Interviewer: The target is the HTH-type transcriptional regulator SarZ: MEDLYLENQLCFPLYAASKEITKYYTPLLKPLGLTYTQYLVMLVLWEKHQVTMKDLGKILCLDSGTLTPVIKKLAEKEYLTRARDTLDERIVRISLTDNGKFLAKKAETIPSEIFAHLPLEPDELVLLQKLTTKMVNNFRHTT

The starting binder is an antibody Fv: VH: QVQLVQSGAEVKKPGASVKVSCKAFGYIDKFQMNHWVRQAPGQGLEWVGWIYDVPGIKNYAQKFQGRVTMTRDTSISTAYMELSRLRSDDTAVYYCARREGDEVHTYIWGQGTMVTVSS VL: DIQMTQSPSSVSASVGDRVTIACRASESIDNKLNWYQQRPGKAPQLLIYAASNLASGVPSRFSGSGSGTDFTLTINSLQPEDFATYYCQQKSRRSYTFGGGTKLEIK

Predicted complex (target, then binder):
Amino acid sequence: MEDLYLENQLCFPLYAASKEITKYYTPLLKPLGLTYTQYLVMLVLWEKHQVTMKDLGKILCLDSGTLTPVIKKLAEKEYLTRARDTLDERIVRISLTDNGKFLAKKAETIPSEIFAHLPLEPDELVLLQKLTTKMVNNFRHTT
Amino acid sequence: QVQLVQSGAEVKKPGASVKVSCKAFGYIDKFQMNHWVRQAPGQGLEWVGWIYDVPGIKNYAQKFQGRVTMTRDTSISTAYMELSRLRSDDTAVYYCARREGDEVHTYIWGQGTMVTVSS
Amino acid sequence: DIQMTQSPSSVSASVGDRVTIACRASESIDNKLNWYQQRPGKAPQLLIYAASNLASGVPSRFSGSGSGTDFTLTINSLQPEDFATYYCQQKSRRSYTFGGGTKLEIK
């Protein structure tokens, strides 16, 4: 029954590739004192400066149970602040600090260093990035 | 349909620099790559390098290392190639090319930019 | 960078002839080789990708073969529009070097 062979599944190569790529970040992030998930949060804040906790969860495809301890740790490091909205206390706002902004300089080379570990030709990487982004965006339409 | 429009012809003296622009029109995917290729008069095609839209990701042919810098400004869909310390054998038509839509193998080419280096 | 050696540098042929152009890579590139046609004053146009696949709209008189280091473009029954310069290009190891070209001239 070839349909049930692991080698014929789409799911497993995606899962395995994601795990292997994430491992390459660990040595690059260690000098910055960041975990991979903390790095993803910082990427969002380096772009947007301020987001709500709800929007951050949507962007990163993470629930609040996963994000809350990550945000607390980053706030302890003074890379961001967390505050409830003055008009609606149900809203939690996450804002980039000057320390968090300066951290971006130390991270500038990480994208190119990760690219160096990927075993694909440049045109293949471009297409892979488009297709995986398309998948993630389409999954988000269920919100 | 993407179209690539390059900056106009340039005449330079040896030792100068030139910066060629390549502006894309039409639907522009966020994740794109620009190739630069040159062709001296009466000569063959020569790959110069490529730049991917993600910052810091690029590769240059060994011949041009240290003299070429490729950049882009995604806000205006424009890629740039700058070649420094020009010499007479850098006289060529410089082309930019981008991948056509989702096709891995097919490129759309700019019209070319003639760069003439003479004393 | 991988070096691409293309031969011959020029060939004279008549309409209806069969022409073969060779390209050799300095190291194995599997099947990651494209063939382009360039007419004077025009940008190159893709003929063959991945060594043997015809690009969209390319006539079946064009064919490509080879893998590893040795590759061939064959044009059967030349037509007047086929007189142009032909280039191979390797797309391996993040560098995209061209062969020196083959000018196909009418006899």
């Amino acid at each position: 029954m070839e349909d049930l062979y692991l080698e014929n599944q789409l799911c497993f190569p995606l899962y395995a590739a994601s795990k292997e790529i994430t491992k390459y970040y660990t040595p690059l992030l260690k000098p910055l004192g960041l975990t991979y998930t903390q790095y993803l949060v910082m990427l969002v804040l380096w772009e947007k400066h301020q987001v709500t906790m709800k929007d951050l969860g949507k962007i990163l495809c993470l629930d609040s149970g996963t994000l809350t301890p990550v945000i607390k740790k980053l706030a302890e490091k003074e890379y961001l602040t967390r505050a409830r909205d003055t008009l609606d206390e149900r809203i939690v706002r996450i804002s980039l600090t000057d320390n968090g902004k300066f951290l971006a300089k130390k991270a500038e080379t990480i994208p190119s260093e990760i690219f160096a570990h990927l075993p694909l030709e440049p045109d293949e990487l471009v297409l892979l990035q488009k297709l995986t982004t398309k998948m993630v965006n389409n999954f988000r339409h269920t919100t | 349909q993407v179209q690539l429009v390059q900056s106009g012809a340039e005449v330079k003296k040896p030792g100068a620099s030139v910066k060629v622009s390549c502006k894309a029109f039409g639907y522009i995917d966020k994740f794109q790559m620009n190739h630069w290729v040159r062709q001296a008069p009466g000569q063959g095609l020569e790959w110069v390098g490529w730049i991917y839209d993600v910052p810091g990701i690029k590769n240059y042919a060994q011949k041009f290392q240290g003299r070429v810098t490729m950049t882009r400004d995604t806000s205006i869909s424009t890629a740039y190639m700058e070649l420094s310390r020009l010499r007479s054998d850098d006289t060529a038509v410089y082309y930019c090319a981008r991948r056509e839509g989702d096709e891995v193998h097919t490129y759309i080419w700019g019209q070319g930019t003639m760069v003439t280096v003479s004393s | 960078d991988i070096q691409m050696t293309q031969s011959p540098s020029s060939v004279s042929a008549s309409v209806g002839d069969r022409v073969t152009i060779a390209c050799r890579a300095s190291e194995s590139i599997d099947n990651k080789l494209n063939w382009y046609q360039q007419r004077p004053g025009k940008a190159p146009q893709l003929l063959i990708y991945a060594a043997s696949n015809l690009a969209s709209g390319v006539p079946s008189r064009f064919s490509g073969s080879g893998s590893g280091t040795d590759f061939t473009l064959t044009i059967n029954s030349l037509q007047p529009e086929d007189f142009a310069t032909y280039y191979c290009q390797q797309k391996s190891r993040r560098s995209y070097t061209f062969g020196g070209g083959t000018k196909l001239e009418i006899k």

How does it sit?

Designer: All structures and binding effects here are computed, and none is measured. Numbering runs sequentially along each chain; H: and L: mark the antibody's heavy and light chains, and unprefixed residues belong to SarZ.

The Fv covers two helices and the loop between them. H:Trp50, H:Tyr52 and H:Ile57 gather around Phe115, while H:Met33 lies against Pro122, Asp123 and Val126. H:Asp29 and H:Asp102 form salt bridges with Lys130, L:Lys32 with Glu121, and L:Lys91 with Asp123. This design is the reference until a trial improves on it.

Interviewer: What does H:Asp29→Gln + H:Gln32→Ile + H:His35→Arg do?

Designer: Predicted affinity falls. In CDR-H1, glutamine removes a charge paired with Lys130, while the other replacements alter residues that only graze Val126 and Asp123. The variant cannot be placed reliably, so its contacts and the responsible replacement are unknown.

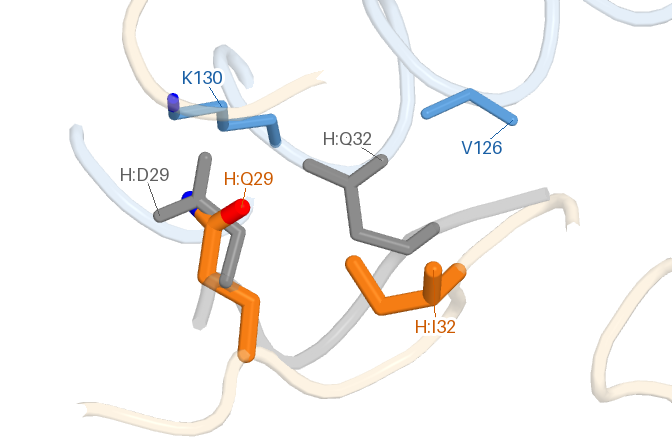
H:Asp29→Gln and H:Gln32→Ile with Val126 and Lys130, showing old side chains in gray, new ones in orange and target residues in blue. Dashes in these pictures mark polar contacts in a single prediction; the description keeps to bonds found in a majority of the models.

Interviewer: And H:Asp102→Gly?

Designer: It is a poorer predicted binder. Glycine cannot keep the salt bridge from CDR-H3 to Lys130 and may also loosen the loop. Either could explain the result, though the variant's pose is uncertain.

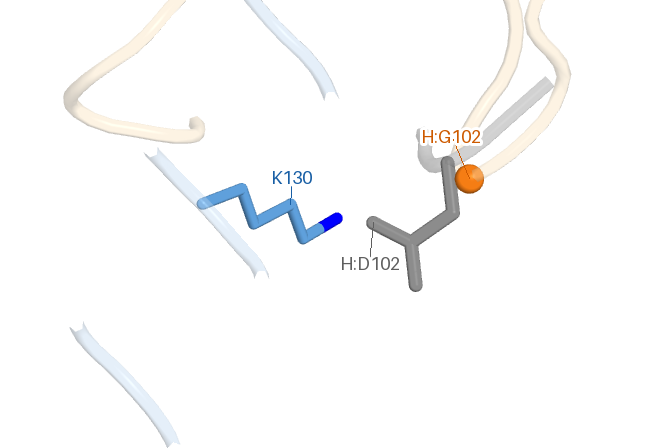
H:Asp102→Gly with Lys130.

Interviewer: What about H:His105→Asn + L:Lys32→Arg + L:Arg93→Gly?

Designer: Predicted affinity is much higher, and this becomes the reference. L:Arg32 and L:Gly93 give up their predecessors' bonds to Glu121, and H:105 has no stable target contact before or after. Elsewhere, L:Lys91 gains a salt bridge to Glu121 and H:Tyr52 settles against Gln129. L:Arg94 trades its Phe115 packing and Glu121 bond for a hydrogen bond to the Ala116 backbone. The benefit may come from rearranged neighbours, but no single replacement can take the credit.

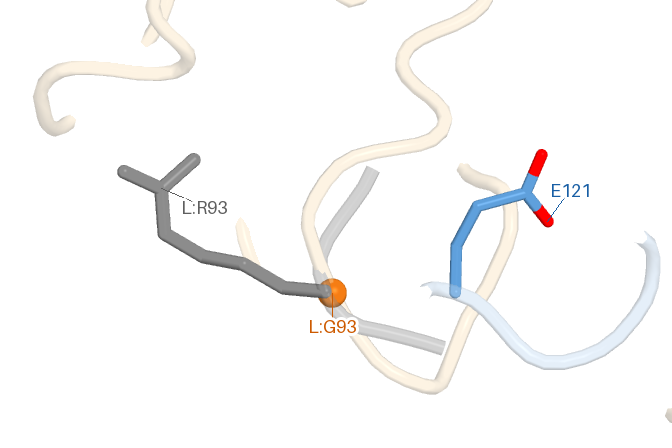
L:Arg93→Gly with Glu121.

Interviewer: How does H:Val54→His + H:Arg99→Asp + H:Val104→Asn fare?

Designer: It is far inferior by the score. H:Arg99 sits near the like-charged Lys130, but aspartate just exchanges that for a like charge near Asp123. H:Asn104 loses valine's packing against Asp123, Glu124 and Leu127, and H:His54 loses a faint touch on Gln129. Repulsion and lost packing plausibly both contribute.

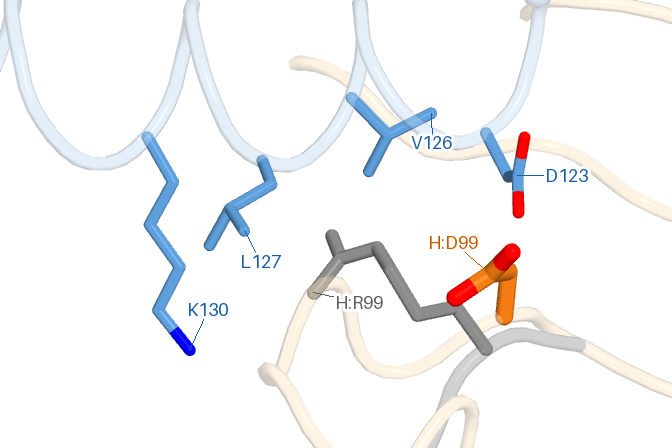
H:Arg99→Asp with Asp123, Val126, Leu127 and Lys130.

Interviewer: What happens with H:Gln32→Thr + H:Pro55→Met + L:Ser92→Arg?

Designer: Predicted affinity rises, and all three enter the reference. H:Met55 keeps proline's contact with Pro111 and also reaches Phe115. H:Thr32 only brushes Val126, and L:92 still makes no lasting contact. The added hydrophobic packing is a reasonable explanation, although this trial does not isolate it.

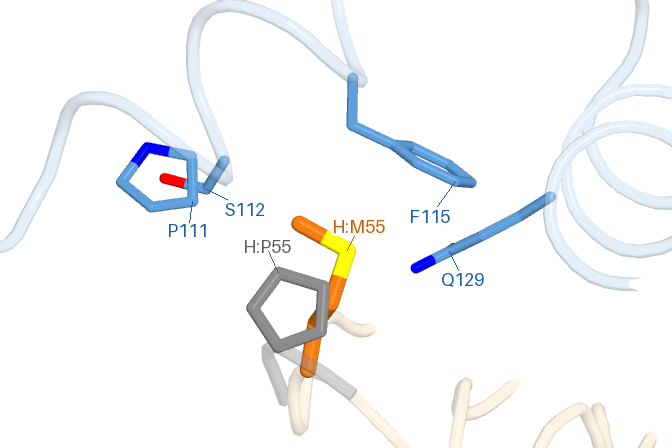
H:Pro55→Met with Pro111, Ser112, Phe115 and Gln129.

Interviewer: And H:Trp50→His?

Designer: Predicted affinity is lower. Tryptophan spans Phe115 and Pro122, whereas the smaller, more polar histidine reaches only Pro122. H:Asp102 and H:Val104 also come away from Leu127. This hydrophobic patch seems to favor the broader ring.

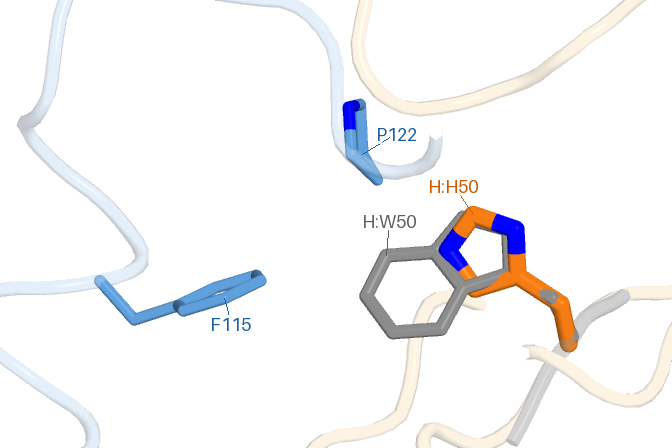
H:Trp50→His with Phe115 and Pro122.

Interviewer: What comes of H:Asp29→Trp + H:Phe31→His + L:Arg94→Leu?

Designer: The result is a much poorer predicted binder. In the reference, H:Asp29 pairs with Lys130, H:Phe31 lies along Gln129, Lys130 and Thr133, and L:Arg94 rests on Ala116 and Pro122. Disturbing both charge and packing around Lys130 may be costly, but there is no dependable pose to check.

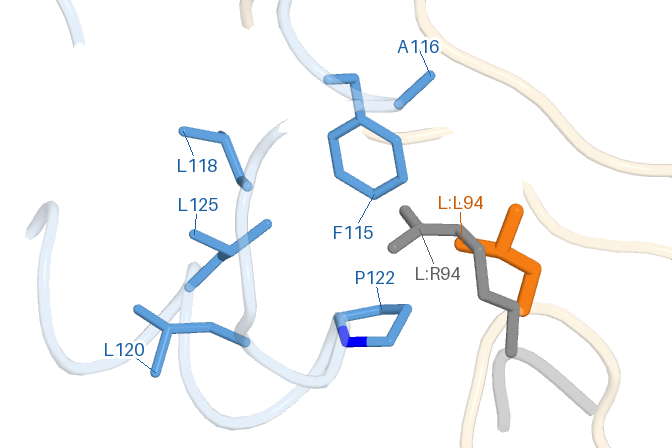
L:Arg94→Leu with Phe115, Ala116, Leu118, Leu120, Pro122 and Leu125.

Interviewer: How about H:Asp29→Ser + H:Ile57→Pro + H:Asp102→Gly?

Designer: Predicted affinity falls sharply. Lys130 loses its acidic partners, and proline replaces an isoleucine lying against Ser112 and Phe115, possibly distorting CDR-H2. That fits the earlier loss with H:Asp102→Gly alone, although this variant's placement is also unresolved.

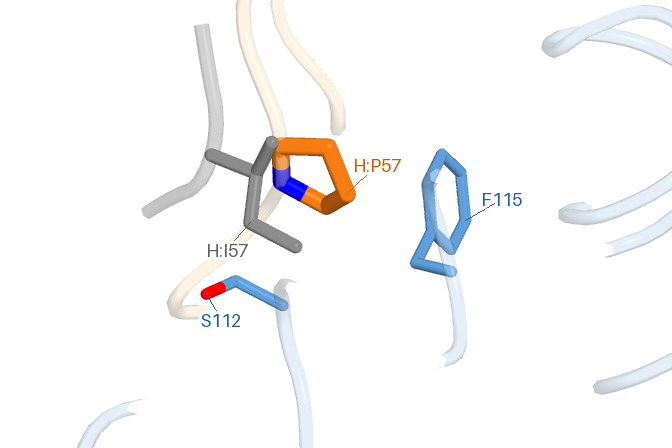
H:Ile57→Pro with Ser112 and Phe115, the variant laid onto the earlier design's pose.

Interviewer: What does H:Met33→Leu do?

Designer: It gives a better predicted binder, which becomes the reference. Methionine at this stage contacts Pro122 and Val126; leucine keeps these and adds Asp123. Its branched, less flexible side chain probably fits the start of this helix more snugly while staying hydrophobic.

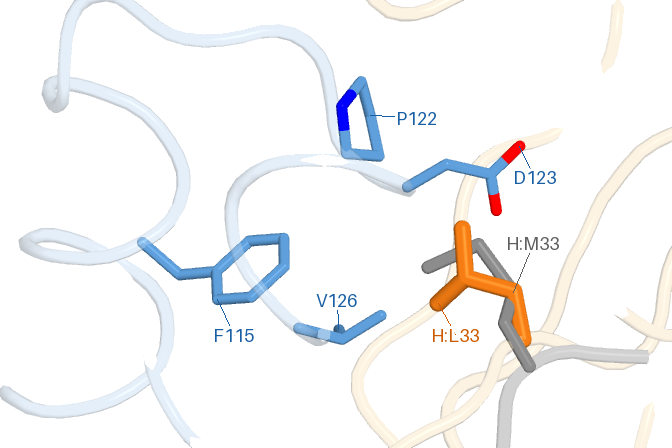
H:Met33→Leu with Phe115, Pro122, Asp123 and Val126.

Interviewer: And L:Lys91→Gly?

Designer: That is inferior by the score. Lysine bridges Glu121 and Asp123, while glycine scarcely reaches Glu121. The hydrogen bond from H:His35 to Asp123 also goes. L:Arg32 picks up a salt bridge to Glu121, apparently too little to replace a positive charge between the acids.

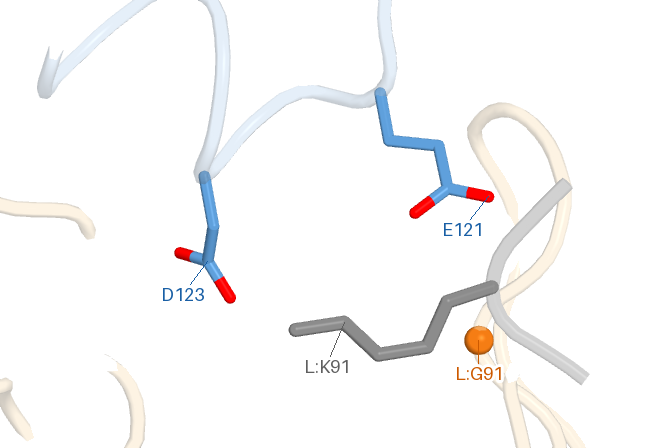
L:Lys91→Gly with Glu121 and Asp123.

Interviewer: What is the effect of L:Tyr96→Glu?

Designer: Predicted affinity falls. Tyrosine lies across Glu121, Pro122 and Asp123, hydrogen bonding to Glu121 and the Asp123 backbone. Glutamate loses all this and puts a negative charge beside Asp123, which probably outweighs a new salt bridge from H:Arg99 to that residue.

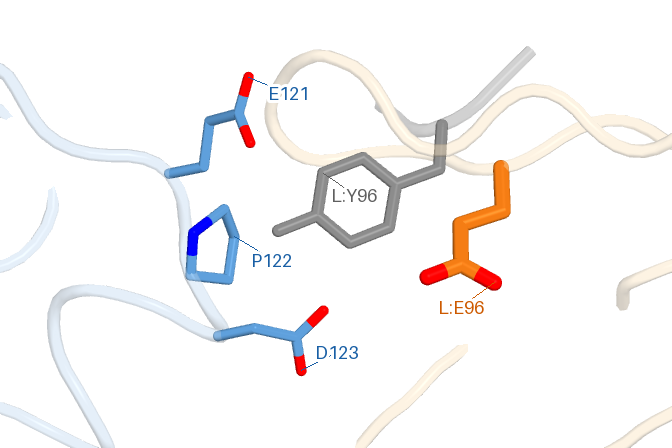
L:Tyr96→Glu with Glu121, Pro122 and Asp123.

Interviewer: How does L:Arg94→Ser fare?

Designer: Predicted affinity is essentially unchanged, so the reference keeps arginine. Serine gives up the packing against Ala116 and Pro122, retaining just a slight touch on the proline. Those contacts appear to add little here.

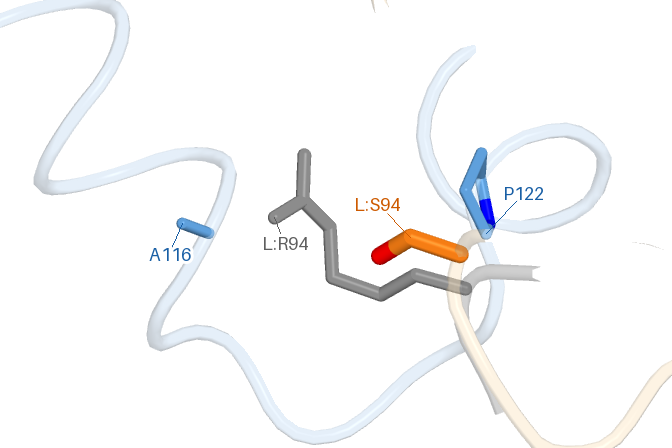
L:Arg94→Ser with Ala116 and Pro122.

Interviewer: What about H:His35→Ala + L:Arg32→Trp + L:Arg94→Ile?

Designer: Predicted affinity is much lower. H:Ala35 cannot hydrogen bond to Asp123, L:Trp32 leans on Glu124 without arginine's salt bridge, and L:Ile94 only skims Pro122. Since serine is tolerated at L:94, the lost polar bonds are likelier causes, though isoleucine could carry its own cost.

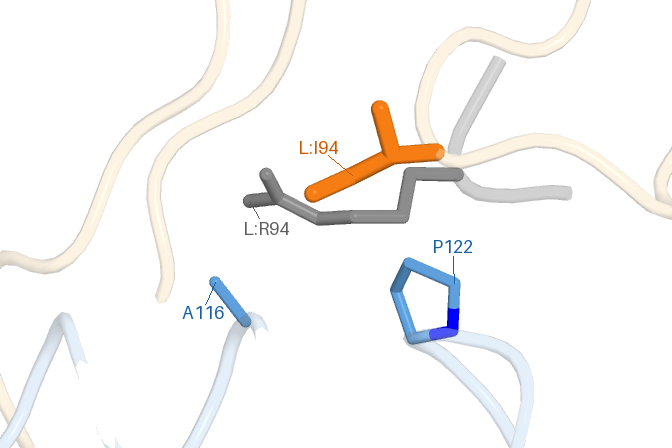
L:Arg94→Ile with Ala116 and Pro122.

Interviewer: And H:Arg99→Leu + L:Lys91→Thr + L:Arg94→Gln?

Designer: By the score, it is far inferior. H:Leu99 removes the like charge near Lys130 and shifts its packing from Leu127 to Asp123 and Val126. L:Thr91 loses the salt bridges to Glu121 and Asp123, and L:Gln94 hardly meets Pro122. The earlier glycine result suggests that losing L:Lys91 accounts for part of the drop.

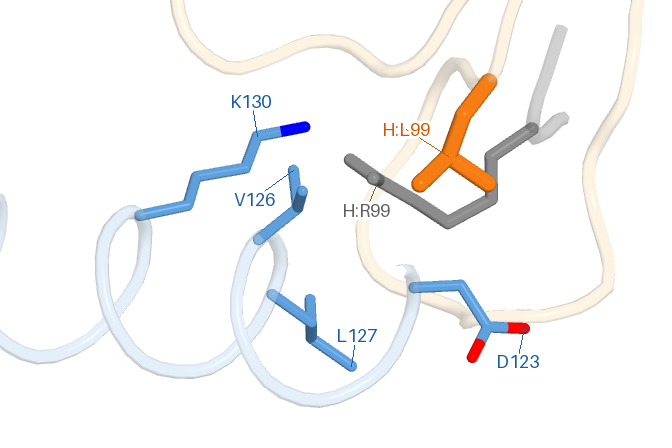
H:Arg99→Leu with Asp123, Val126, Leu127 and Lys130.

Interviewer: What happens with H:Asp29→Trp + H:Val104→Lys + L:Arg32→His?

Designer: Predicted affinity falls steeply. H:Trp29 still touches Lys130 but cannot pair with its charge. H:Lys104 loses valine's packing against Asp123, Glu124 and Leu127, and L:His32 loses the salt bridge to Glu124. Any of these could contribute.

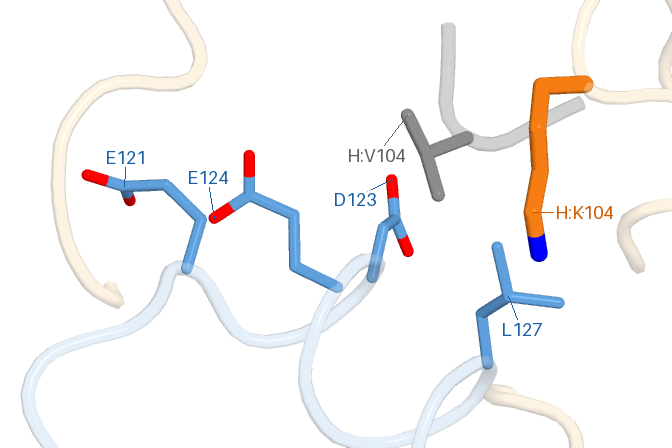
H:Val104→Lys with Glu121, Asp123, Glu124 and Leu127.

Interviewer: Which design is best overall?

Designer: The one carrying H:Gln32→Thr + H:Met33→Leu + H:Pro55→Met + H:His105→Asn + L:Lys32→Arg + L:Ser92→Arg + L:Arg93→Gly. It is a far better predicted binder than the start, with a confidently modelled interface.

Its sequence is: VH: QVQLVQSGAEVKKPGASVKVSCKAFGYIDKFTLNHWVRQAPGQGLEWVGWIYDVMGIKNYAQKFQGRVTMTRDTSISTAYMELSRLRSDDTAVYYCARREGDEVNTYIWGQGTMVTVSS VL: DIQMTQSPSSVSASVGDRVTIACRASESIDNRLNWYQQRPGKAPQLLIYAASNLASGVPSRFSGSGSGTDFTLTINSLQPEDFATYYCQQKRGRSYTFGGGTKLEIK

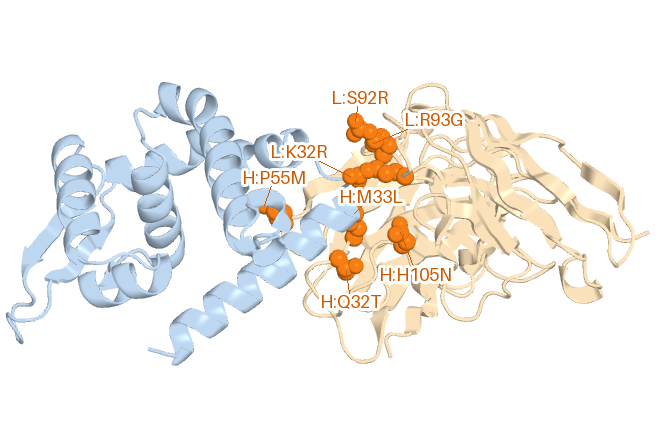
The whole final complex, with SarZ in pale blue, the binder in pale orange and side chains that differ from the start as orange spheres.

Interviewer: So what does SarZ want from a binder?

Designer: The predictions favor a hydrophobic centre flanked by complementary charges. Single replacements give the clearest support: a broad aromatic at H:50 over Phe115 and Pro122, leucine at H:33 against Pro122, Asp123 and Val126, an acid at H:102 for Lys130, and lysine at L:91 with tyrosine at L:96 for Glu121 and Asp123.

Combined trials suggest, less firmly, keeping H:Asp29 and H:Phe31 at Lys130, H:His35 at Asp123, H:Ile57 at Phe115, H:Val104 at Leu127 and L:Arg32 at Glu124. L:94 tolerates serine. The predictions disfavor placing acids beside Asp123, shrinking the ring over Phe115, and stripping charged partners from Lys130 or the acidic stretch around Asp123.